Antibody variants against a bacterial antibiotic biosynthesis monooxygenase

The target, antibiotic biosynthesis monooxygenase: MSVFMISYQVADEGVAEVVEAIEKAFAAVDAQRPDGIRYAYLRRAGGTEFVALLELADGVENPLPGLAEARRLQATVARWAVGPAPAPQPFDVLGDYRMRG

The starting antibody Fv, numbered sequentially along each chain: VH: EVQLVQSGAEVKKPGESLKISCKGSGYSSIDLFIGWVRQMPGKGLEWMGIIDFLNSYSRYSPSFQGQVTISADKSITTAYLQWSSLKASDTAMYYCARNVVGLETYRIYWGQGTLVTVSS VL: DIVMTQTPLSSPVTLGQPASISCRSSQSVDYWLSKGGLSWLQQRPGQPPRLLIYKASRRSSGVPDRFSGSGAGTDFTLKISRVEAEDVGVYYCMQATPISMTFGGGTKVEIK

Folding the sequences together gives this model.
Amino acid sequence: MSVFMISYQVADEGVAEVVEAIEKAFAAVDAQRPDGIRYAYLRRAGGTEFVALLELADGVENPLPGLAEARRLQATVARWAVGPAPAPQPFDVLGDYRMRG
Amino acid sequence: EVQLVQSGAEVKKPGESLKISCKGSGYSSIDLFIGWVRQMPGKGLEWMGIIDFLNSYSRYSPSFQGQVTISADKSITTAYLQWSSLKASDTAMYYCARNVVGLETYRIYWGQGTLVTVSS
Amino acid sequence: DIVMTQTPLSSPVTLGQPASISCRSSQSVDYWLSKGGLSWLQQRPGQPPRLLIYKASRRSSGVPDRFSGSGAGTDFTLKISRVEAEDVGVYYCMQATPISMTFGGGTKVEIK
Repeated sequence: MSVFMISYQVADEGVAEVVEAIEKAFAAVDAQRPDGIRYAYLRRAGGTEFVALLELADGVENPLPGLAEARRLQATVARWAVGPAPAPQPFDVLGDYRMRG
Repeated sequence: EVQLVQSGAEVKKPGESLKISCKGSGYSSIDLFIGWVRQMPGKGLEWMGIIDFLNSYSRYSPSFQGQVTISADKSITTAYLQWSSLKASDTAMYYCARNVVGLETYRIYWGQGTLVTVSS
Repeated sequence: DIVMTQTPLSSPVTLGQPASISCRSSQSVDYWLSKGGLSWLQQRPGQPPRLLIYKASRRSSGVPDRFSGSGAGTDFTLKISRVEAEDVGVYYCMQATPISMTFGGGTKVEIK
């Protein structure tokens, strides 16, 4: 299991577009039901900061680049992110408990 | 099938303006991005920038920011590359390109190229 | 931005002998957490580039099996097991995202 995180801040003008792109990407993920991943996208309550978490099972290639809506999301984030384009960072899992099931 | 067709060769003088085109097949605009690539005579490939057809947002390589304009006409699925004032150093072959990505497939479609010659 | 460095710049090869081309990137070229986001292009004289290898090691449709790609992270290799006359041209490594492309400097393969 590998866990990766992306975090970034979005310019105020782009927040609505980024939120919409996230929602469309998750609708596509929910429809396709790719195996071997866990995926979450978070926004700071009332804010402009976003965090995405992706867990890949061993030997699983990330299926998200194969989804048009996920590519759209990446392009939208690149347009509106404040500062450099965000890149995924690996994390060691120290513990977890029933995060949304 | 995806096909990219570019406008014909151009012979221009320094200081003249120019707009060249790349017409794509009529696919959905949600996943339509067209990139421009320069190849100077005898040199390698250089990424210039890309246009997002959904919203007409252009993104440029730092080397080309402010040097060219990339635009699109979504209604005819055509991307453009434009100079307001050509220089002799703009003499090059210009390609447009599109990546098409699937779960198990990856294709890159290239235009045939537009040769731009800028000389006195 | 990622910098892609190819070696050698020129590879003159006797017909039927192998060729090996190296590409090193300044950062990992994993496309959005996908392993092996590195592609190889072939440009024959007077032609547009064409895709040979994607995801570091997968051959594009119609590419002969004498072409093979390997590597991960920052170090990648393209091999031609037996060079044929039609393989003359310039080879580029490439990395792409939905919003960018980055090319290596190119390697000219020619028959000596």

All structures and binding effects here are computed, and would take experiments to confirm.

Heavy-chain Gly102 grazes target Gly66, while light-chain Lys55 forms a salt bridge with target Glu61. Are G102T and K55N together likely to make the binder stickier?

Prediction: Yes, likely stickier, and this variant becomes the running best. Thr102 still only grazes Gly66, and Asn55 hydrogen-bonds to Glu61. A neutral partner apparently suffices here, though neither edit can be credited alone.

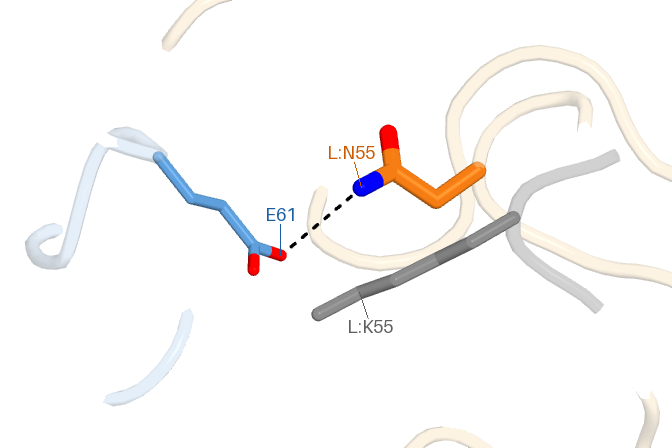
Light-chain K55N beside target Glu61, with the old side chain gray, the new one orange and target residues blue. Here and below, any dashes link polar atoms that lie close in one sampled model; the description keeps to bonds found in a majority of the models.

Heavy-chain Asn55 lies at the fringe of target Arg72 and Arg79. Does N55P favour binding or disfavour it?

Prediction: Neither, it seems, so the edit is not kept. Proline is equally peripheral, which may explain the tolerance. Elsewhere, light-chain Tyr31 gains contact with target Pro88.

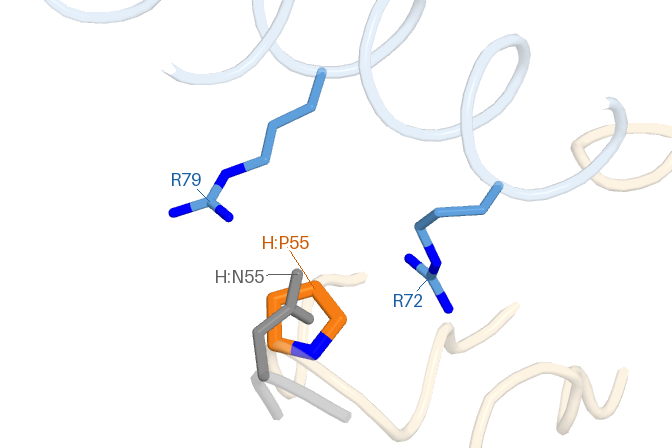
Heavy-chain N55P near target Arg72 and Arg79.

Heavy-chain Asp52 forms a salt bridge with target Arg72, and heavy-chain Val101 rests against target Arg71. With D52S and V101L, does the binder hold on as well as before?

Prediction: No, it holds on far less well, and no reliable pose emerges. Serine cannot replace the negative charge, a plausible cause, but the bulkier leucine may also contribute.

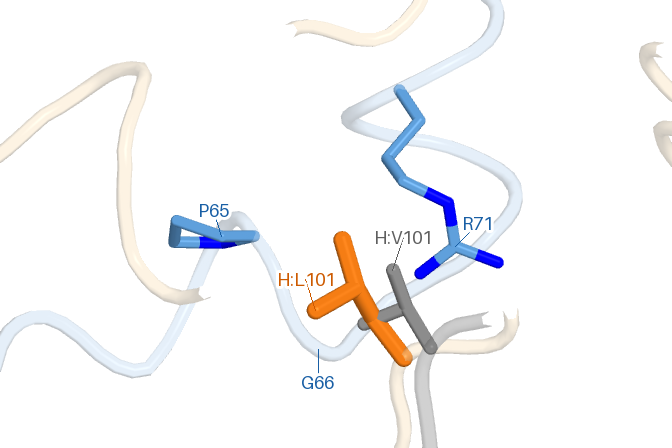
Heavy-chain V101L with target Pro65, Gly66 and Arg71.

Light-chain Trp32 nestles among target Ile6, Tyr39, Leu54, Leu64 and Pro88, with a backbone hydrogen bond to Asn62. Is W32F deleterious to binding?

Prediction: Yes, deleterious relative to the running best. Phenylalanine lies instead against target Pro65, Arg71 and Gln74. The smaller ring leaves the hydrophobic patch, and this altered arrangement may be less favourable.

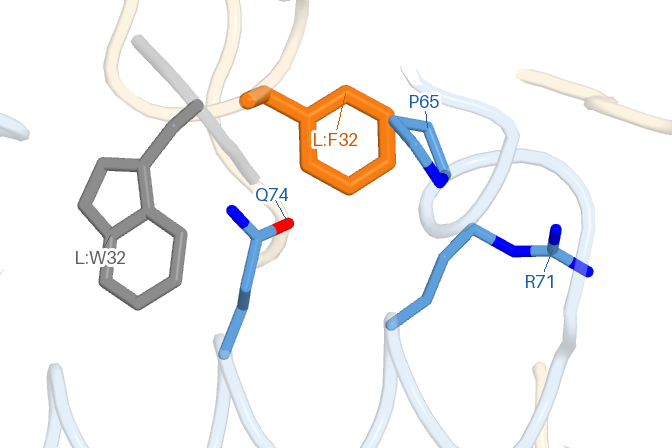
Light-chain W32F with target Pro65, Arg71 and Gln74, the old binder overlaid on the new pose.

Heavy-chain Leu103 sits against target Gly66 and Leu67, and light-chain Asn55 hydrogen-bonds to target Glu61. Are L103H and N55Y likely to strengthen binding?

Prediction: No, they probably weaken it. His103 only brushes target Pro63 and Gly66, and Tyr55 hardly reaches Glu61. Heavy-chain Val101 and light-chain Leu33 gain contact with target Pro65, as does light-chain Ser34 with Glu61, but these gains seem not to repay the lost packing and hydrogen bond.

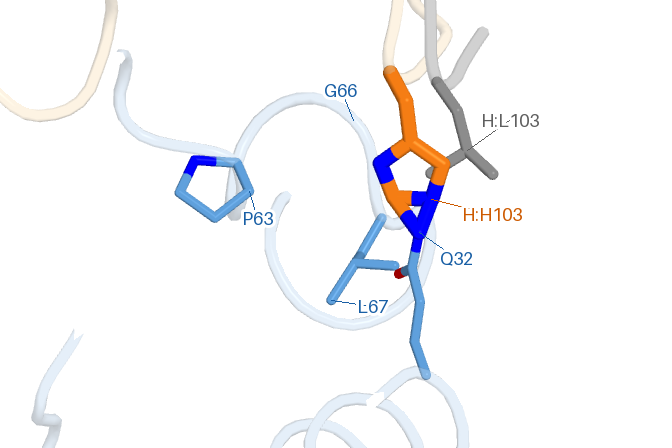
Heavy-chain L103H with target Gln32, Pro63, Gly66 and Leu67.

Heavy-chain Asp52 pairs with target Arg72. Is D52E bad news for binding?

Prediction: Yes, binding suffers greatly, even though glutamate forms salt bridges with both target Arg72 and Arg79. The contacts do not explain this. Perhaps the longer side chain fits only with strain, so keeping the charge is not enough.

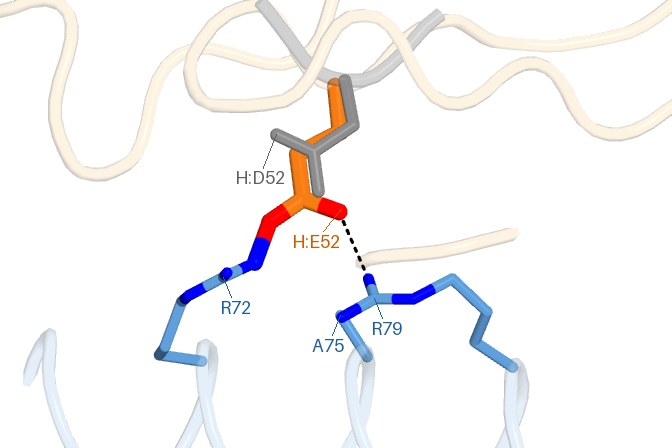
Heavy-chain D52E with target Arg72, Ala75 and Arg79.

Heavy-chain Tyr57 lies against target Arg79. Is Y57R likely to make the binder stickier?

Prediction: No, likely far less sticky, with no dependable bound arrangement. An aromatic ring is a good partner for arginine, whereas a second positive charge probably repels it.

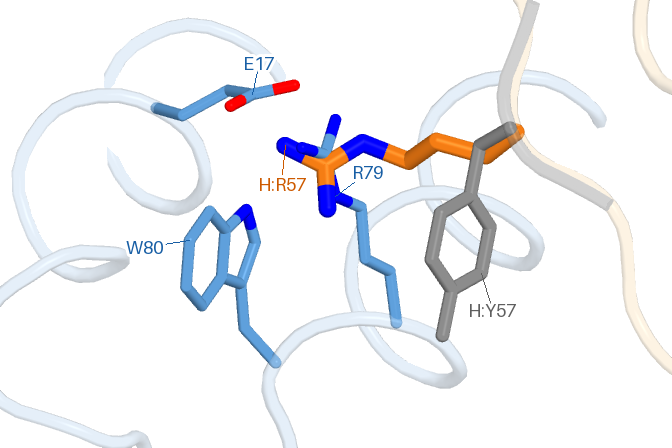
Heavy-chain Y57R overlaid on the earlier pose, with target Glu17, Arg79 and Trp80.

Heavy-chain Phe33 covers target Ala75. Does F33E favour binding or disfavour it?

Prediction: It strongly disfavours it, and the pose becomes uncertain. Alanine offers a small nonpolar surface on the helix, and burying a carboxylate against it is probably costly, even with arginines nearby.

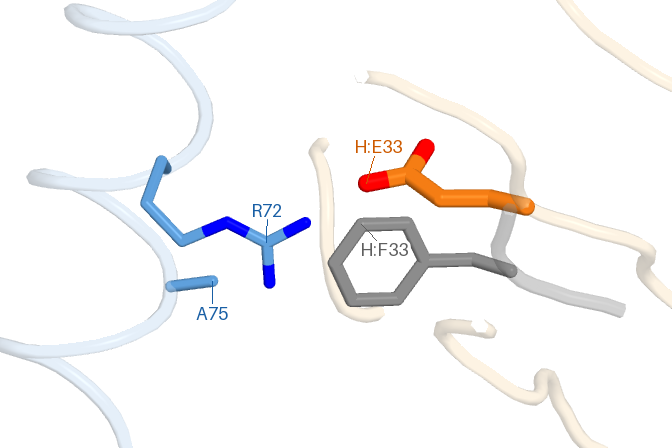
Heavy-chain F33E with target Arg72 and Ala75.

Light-chain Trp32 occupies the target patch around Ile6, Leu54 and Pro88. Does the W32D variant hold on as well as the running best?

Prediction: Yes, about as well, though the edit is not kept. Aspartate makes no lasting target contact. The contacts leave unexplained why it is tolerated when phenylalanine is not, so lost tryptophan packing alone cannot account for the W32F result.

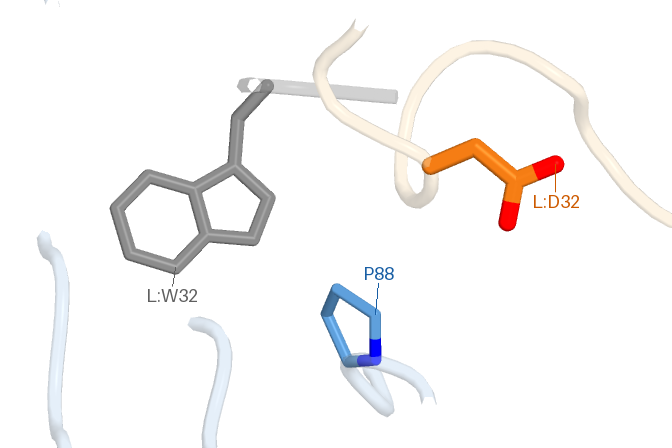
Light-chain W32D with target Pro88, the old binder overlaid on the new pose.

Heavy-chain Asp31 forms a salt bridge with target Arg71. Is D31G deleterious to binding?

Prediction: Yes, severely, and the binder cannot be placed with confidence. Glycine removes the charge that pairs with Arg71 and may also loosen the CDR-H1 loop.

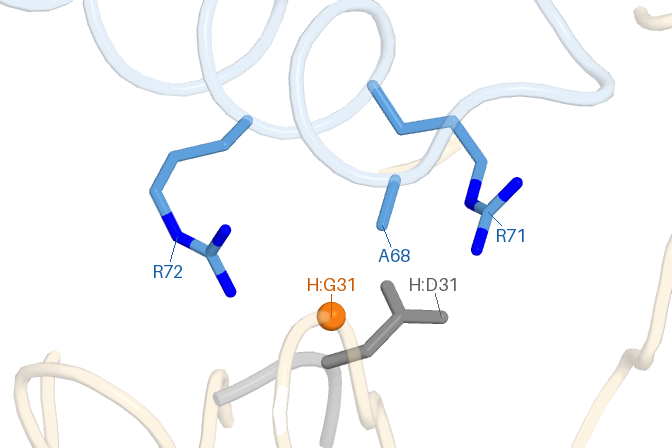
Heavy-chain D31G with target Ala68, Arg71 and Arg72.

Heavy-chain Asp31 pairs with target Arg71, while light-chain Ile99 touches target Ala75 and Ala78. Are D31K and I99W likely to strengthen binding?

Prediction: No, they probably weaken it greatly, leaving no trustworthy pose. Lysine could repel Arg71 and tryptophan could crowd the helix, but their effects cannot be separated here.

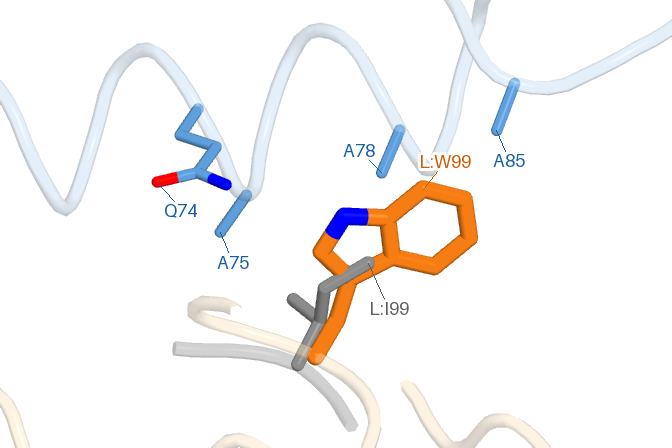
Light-chain I99W overlaid on the earlier pose, with target Gln74, Ala75, Ala78 and Ala85.

Heavy-chain D31Q puts a neutral amide in place of the acid facing target Arg71. Is that bad news for binding?

Prediction: Yes, binding suffers, though less than with glycine. Gln31 leans on target Ala68 without a salt bridge, and light-chain Trp32 loses contact with target Leu64. Every variant lacking Asp31 fares worse, suggesting that its charge matters.

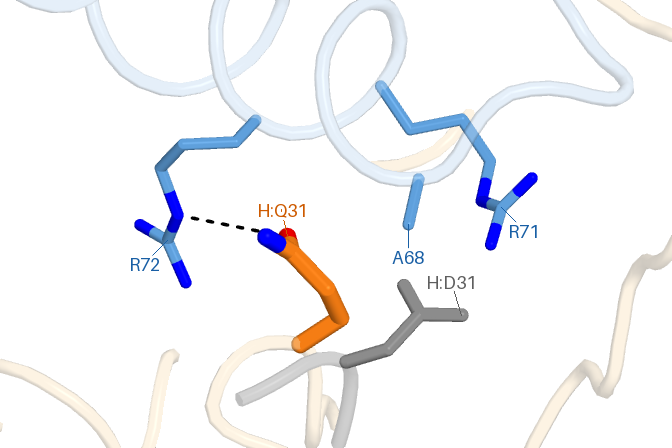
Heavy-chain D31Q with target Ala68, Arg71 and Arg72.

Heavy-chain Leu54 rests along target Arg72. Is L54Q likely to make the binder stickier?

Prediction: No, likely unchanged, so leucine stays. Glutamine keeps the packing and adds a hydrogen bond to Arg72, while light-chain Trp32 loses its contact with target Leu64 and its backbone hydrogen bond to Asn62. Arginine, with its nonpolar stem and polar tip, seems to accept either neighbour.

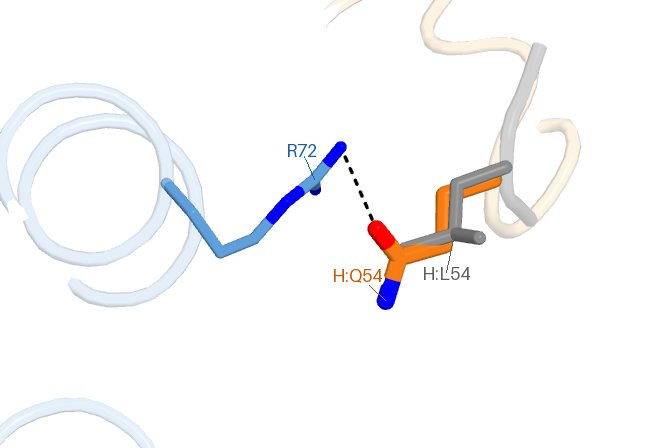
Heavy-chain L54Q with target Arg72.

Light-chain Pro98, in CDR-L3, meets target Arg71 and Gln74. Does P98V favour binding or disfavour it?

Prediction: It favours it, and the edit joins the running best. Valine keeps both contacts and reaches target Ala75, although light-chain Trp32 loses its links to target Asn62 and Leu64. The branched side chain may fit the helix more closely, or removing proline may let the loop adjust.

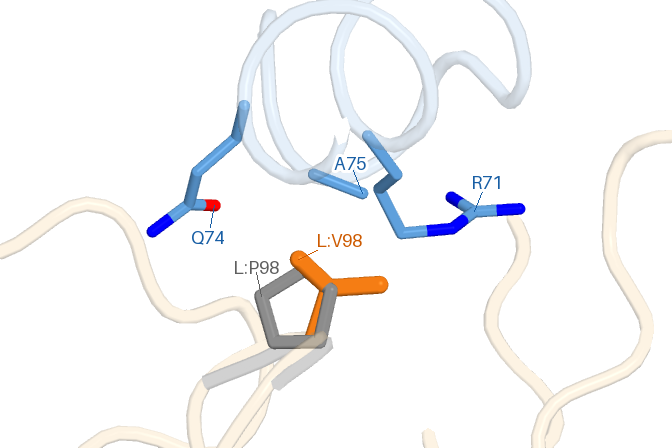
Light-chain P98V with target Arg71, Gln74 and Ala75.

Light-chain Val98 now touches target Arg71, Gln74 and Ala75. Does the V98E variant hold on as well?

Prediction: No, it holds on less well. Glutamate gains a salt bridge to Arg71 and a backbone hydrogen bond to Gln74 but leaves Ala75, and light-chain Tyr31 picks up target Leu54, Glu55 and Leu56. Meanwhile, heavy-chain Arg59 loses its hydrogen bond to the backbone of target Ala78, and light-chain Lys35 its salt bridge to target Glu61. The rearrangement apparently costs more than the new charge pair earns.

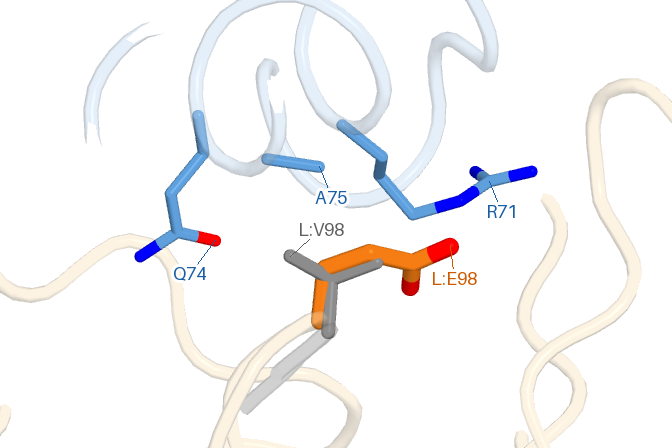
Light-chain V98E with target Arg71, Gln74 and Ala75.

In the running best, light-chain Lys35 forms a salt bridge with target Glu61. Is K35L deleterious to binding?

Prediction: No, it is advantageous, and is carried forward. Leucine settles against target Arg71. Heavy-chain Val101 gains contact with target Pro65, light-chain Trp32 with target Leu53, and light-chain Tyr31 makes a backbone hydrogen bond to target Asn62. Nonpolar packing, with less positive charge near Arg71, may be worth more than the salt bridge.

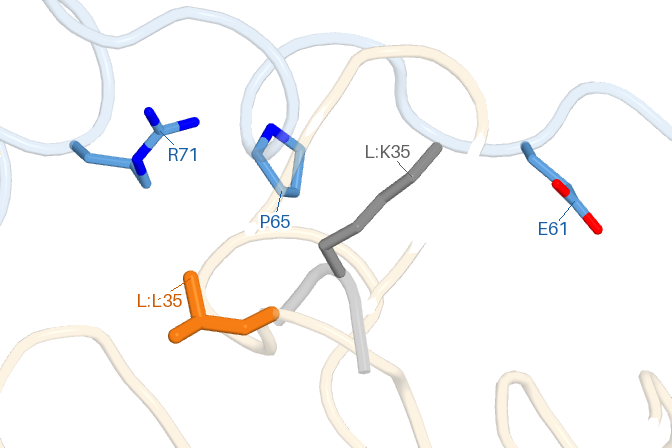
Light-chain K35L with target Glu61, Pro65 and Arg71.

Light-chain Trp32 now contacts target Phe4, Met5, Ile6, Ala52, Leu53, Leu54 and Pro88, while light-chain Leu35 meets target Arg71. Are W32F and L35F likely to strengthen binding?

Prediction: No, they probably weaken it. Phe32 stays in the patch but loses Met5 and Leu53, and Phe35 touches target Pro65 and Arg71. Light-chain Asn55 gains packing against target Glu61, while light-chain Val98 loses a backbone hydrogen bond to target Gln74. The decline agrees with the earlier W32F variant, but the part played by L35F is unknown.

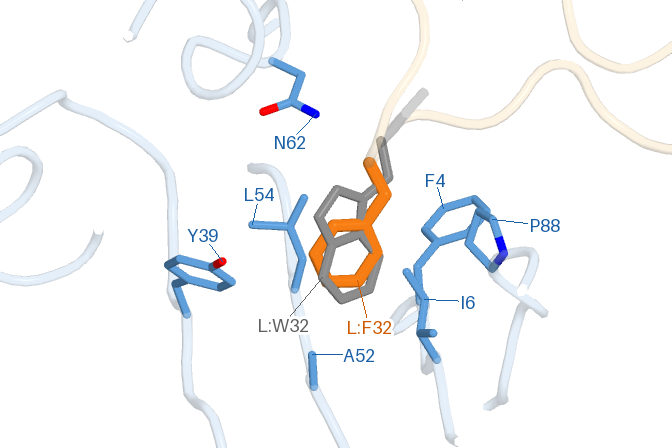
Light-chain W32F with target Phe4, Ile6, Tyr39, Ala52, Leu54, Asn62 and Pro88.

The best design overall carries heavy-chain G102T and light-chain K35L, K55N and P98V, and is predicted to bind far better than the start: VH: EVQLVQSGAEVKKPGESLKISCKGSGYSSIDLFIGWVRQMPGKGLEWMGIIDFLNSYSRYSPSFQGQVTISADKSITTAYLQWSSLKASDTAMYYCARNVVTLETYRIYWGQGTLVTVSS VL: DIVMTQTPLSSPVTLGQPASISCRSSQSVDYWLSLGGLSWLQQRPGQPPRLLIYNASRRSSGVPDRFSGSGAGTDFTLKISRVEAEDVGVYYCMQATVISMTFGGGTKVEIK

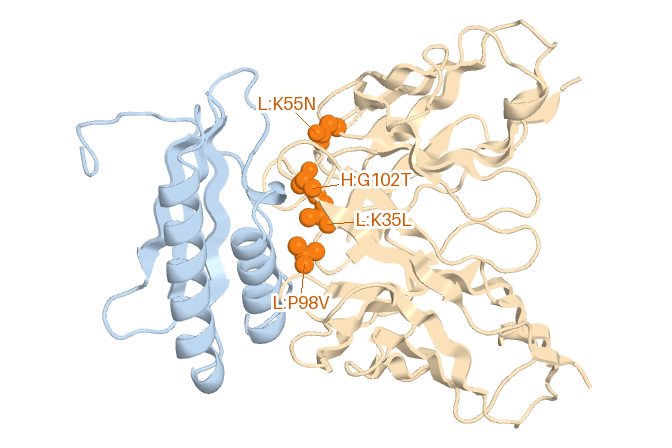
The final complex, with the target pale blue, the binder pale orange and side chains that differ from the start as orange spheres.

The predictions favour a binder that matches the target helix running through Arg71, Arg72, Ala75 and Arg79. Heavy-chain Asp31 and Asp52 supply short acidic partners for the first two arginines, while heavy-chain Phe33 and Tyr57 lay aromatic rings against Ala75 and Arg79. Aliphatic side chains suit light-chain positions 35 and 98, beside Arg71. Heavy-chain positions 54 and 55 tolerate the replacements tried. Light-chain Trp32 covers the target's hydrophobic strands, though its importance is uncertain, since aspartate does about as well and phenylalanine does worse.

The predictions argue against removing either heavy-chain aspartate, lengthening Asp52, or putting charges in place of Phe33 and Tyr57. They also caution against judging an edit by salt bridges alone: variants that add one can lose predicted affinity, and variants that give one up can gain it.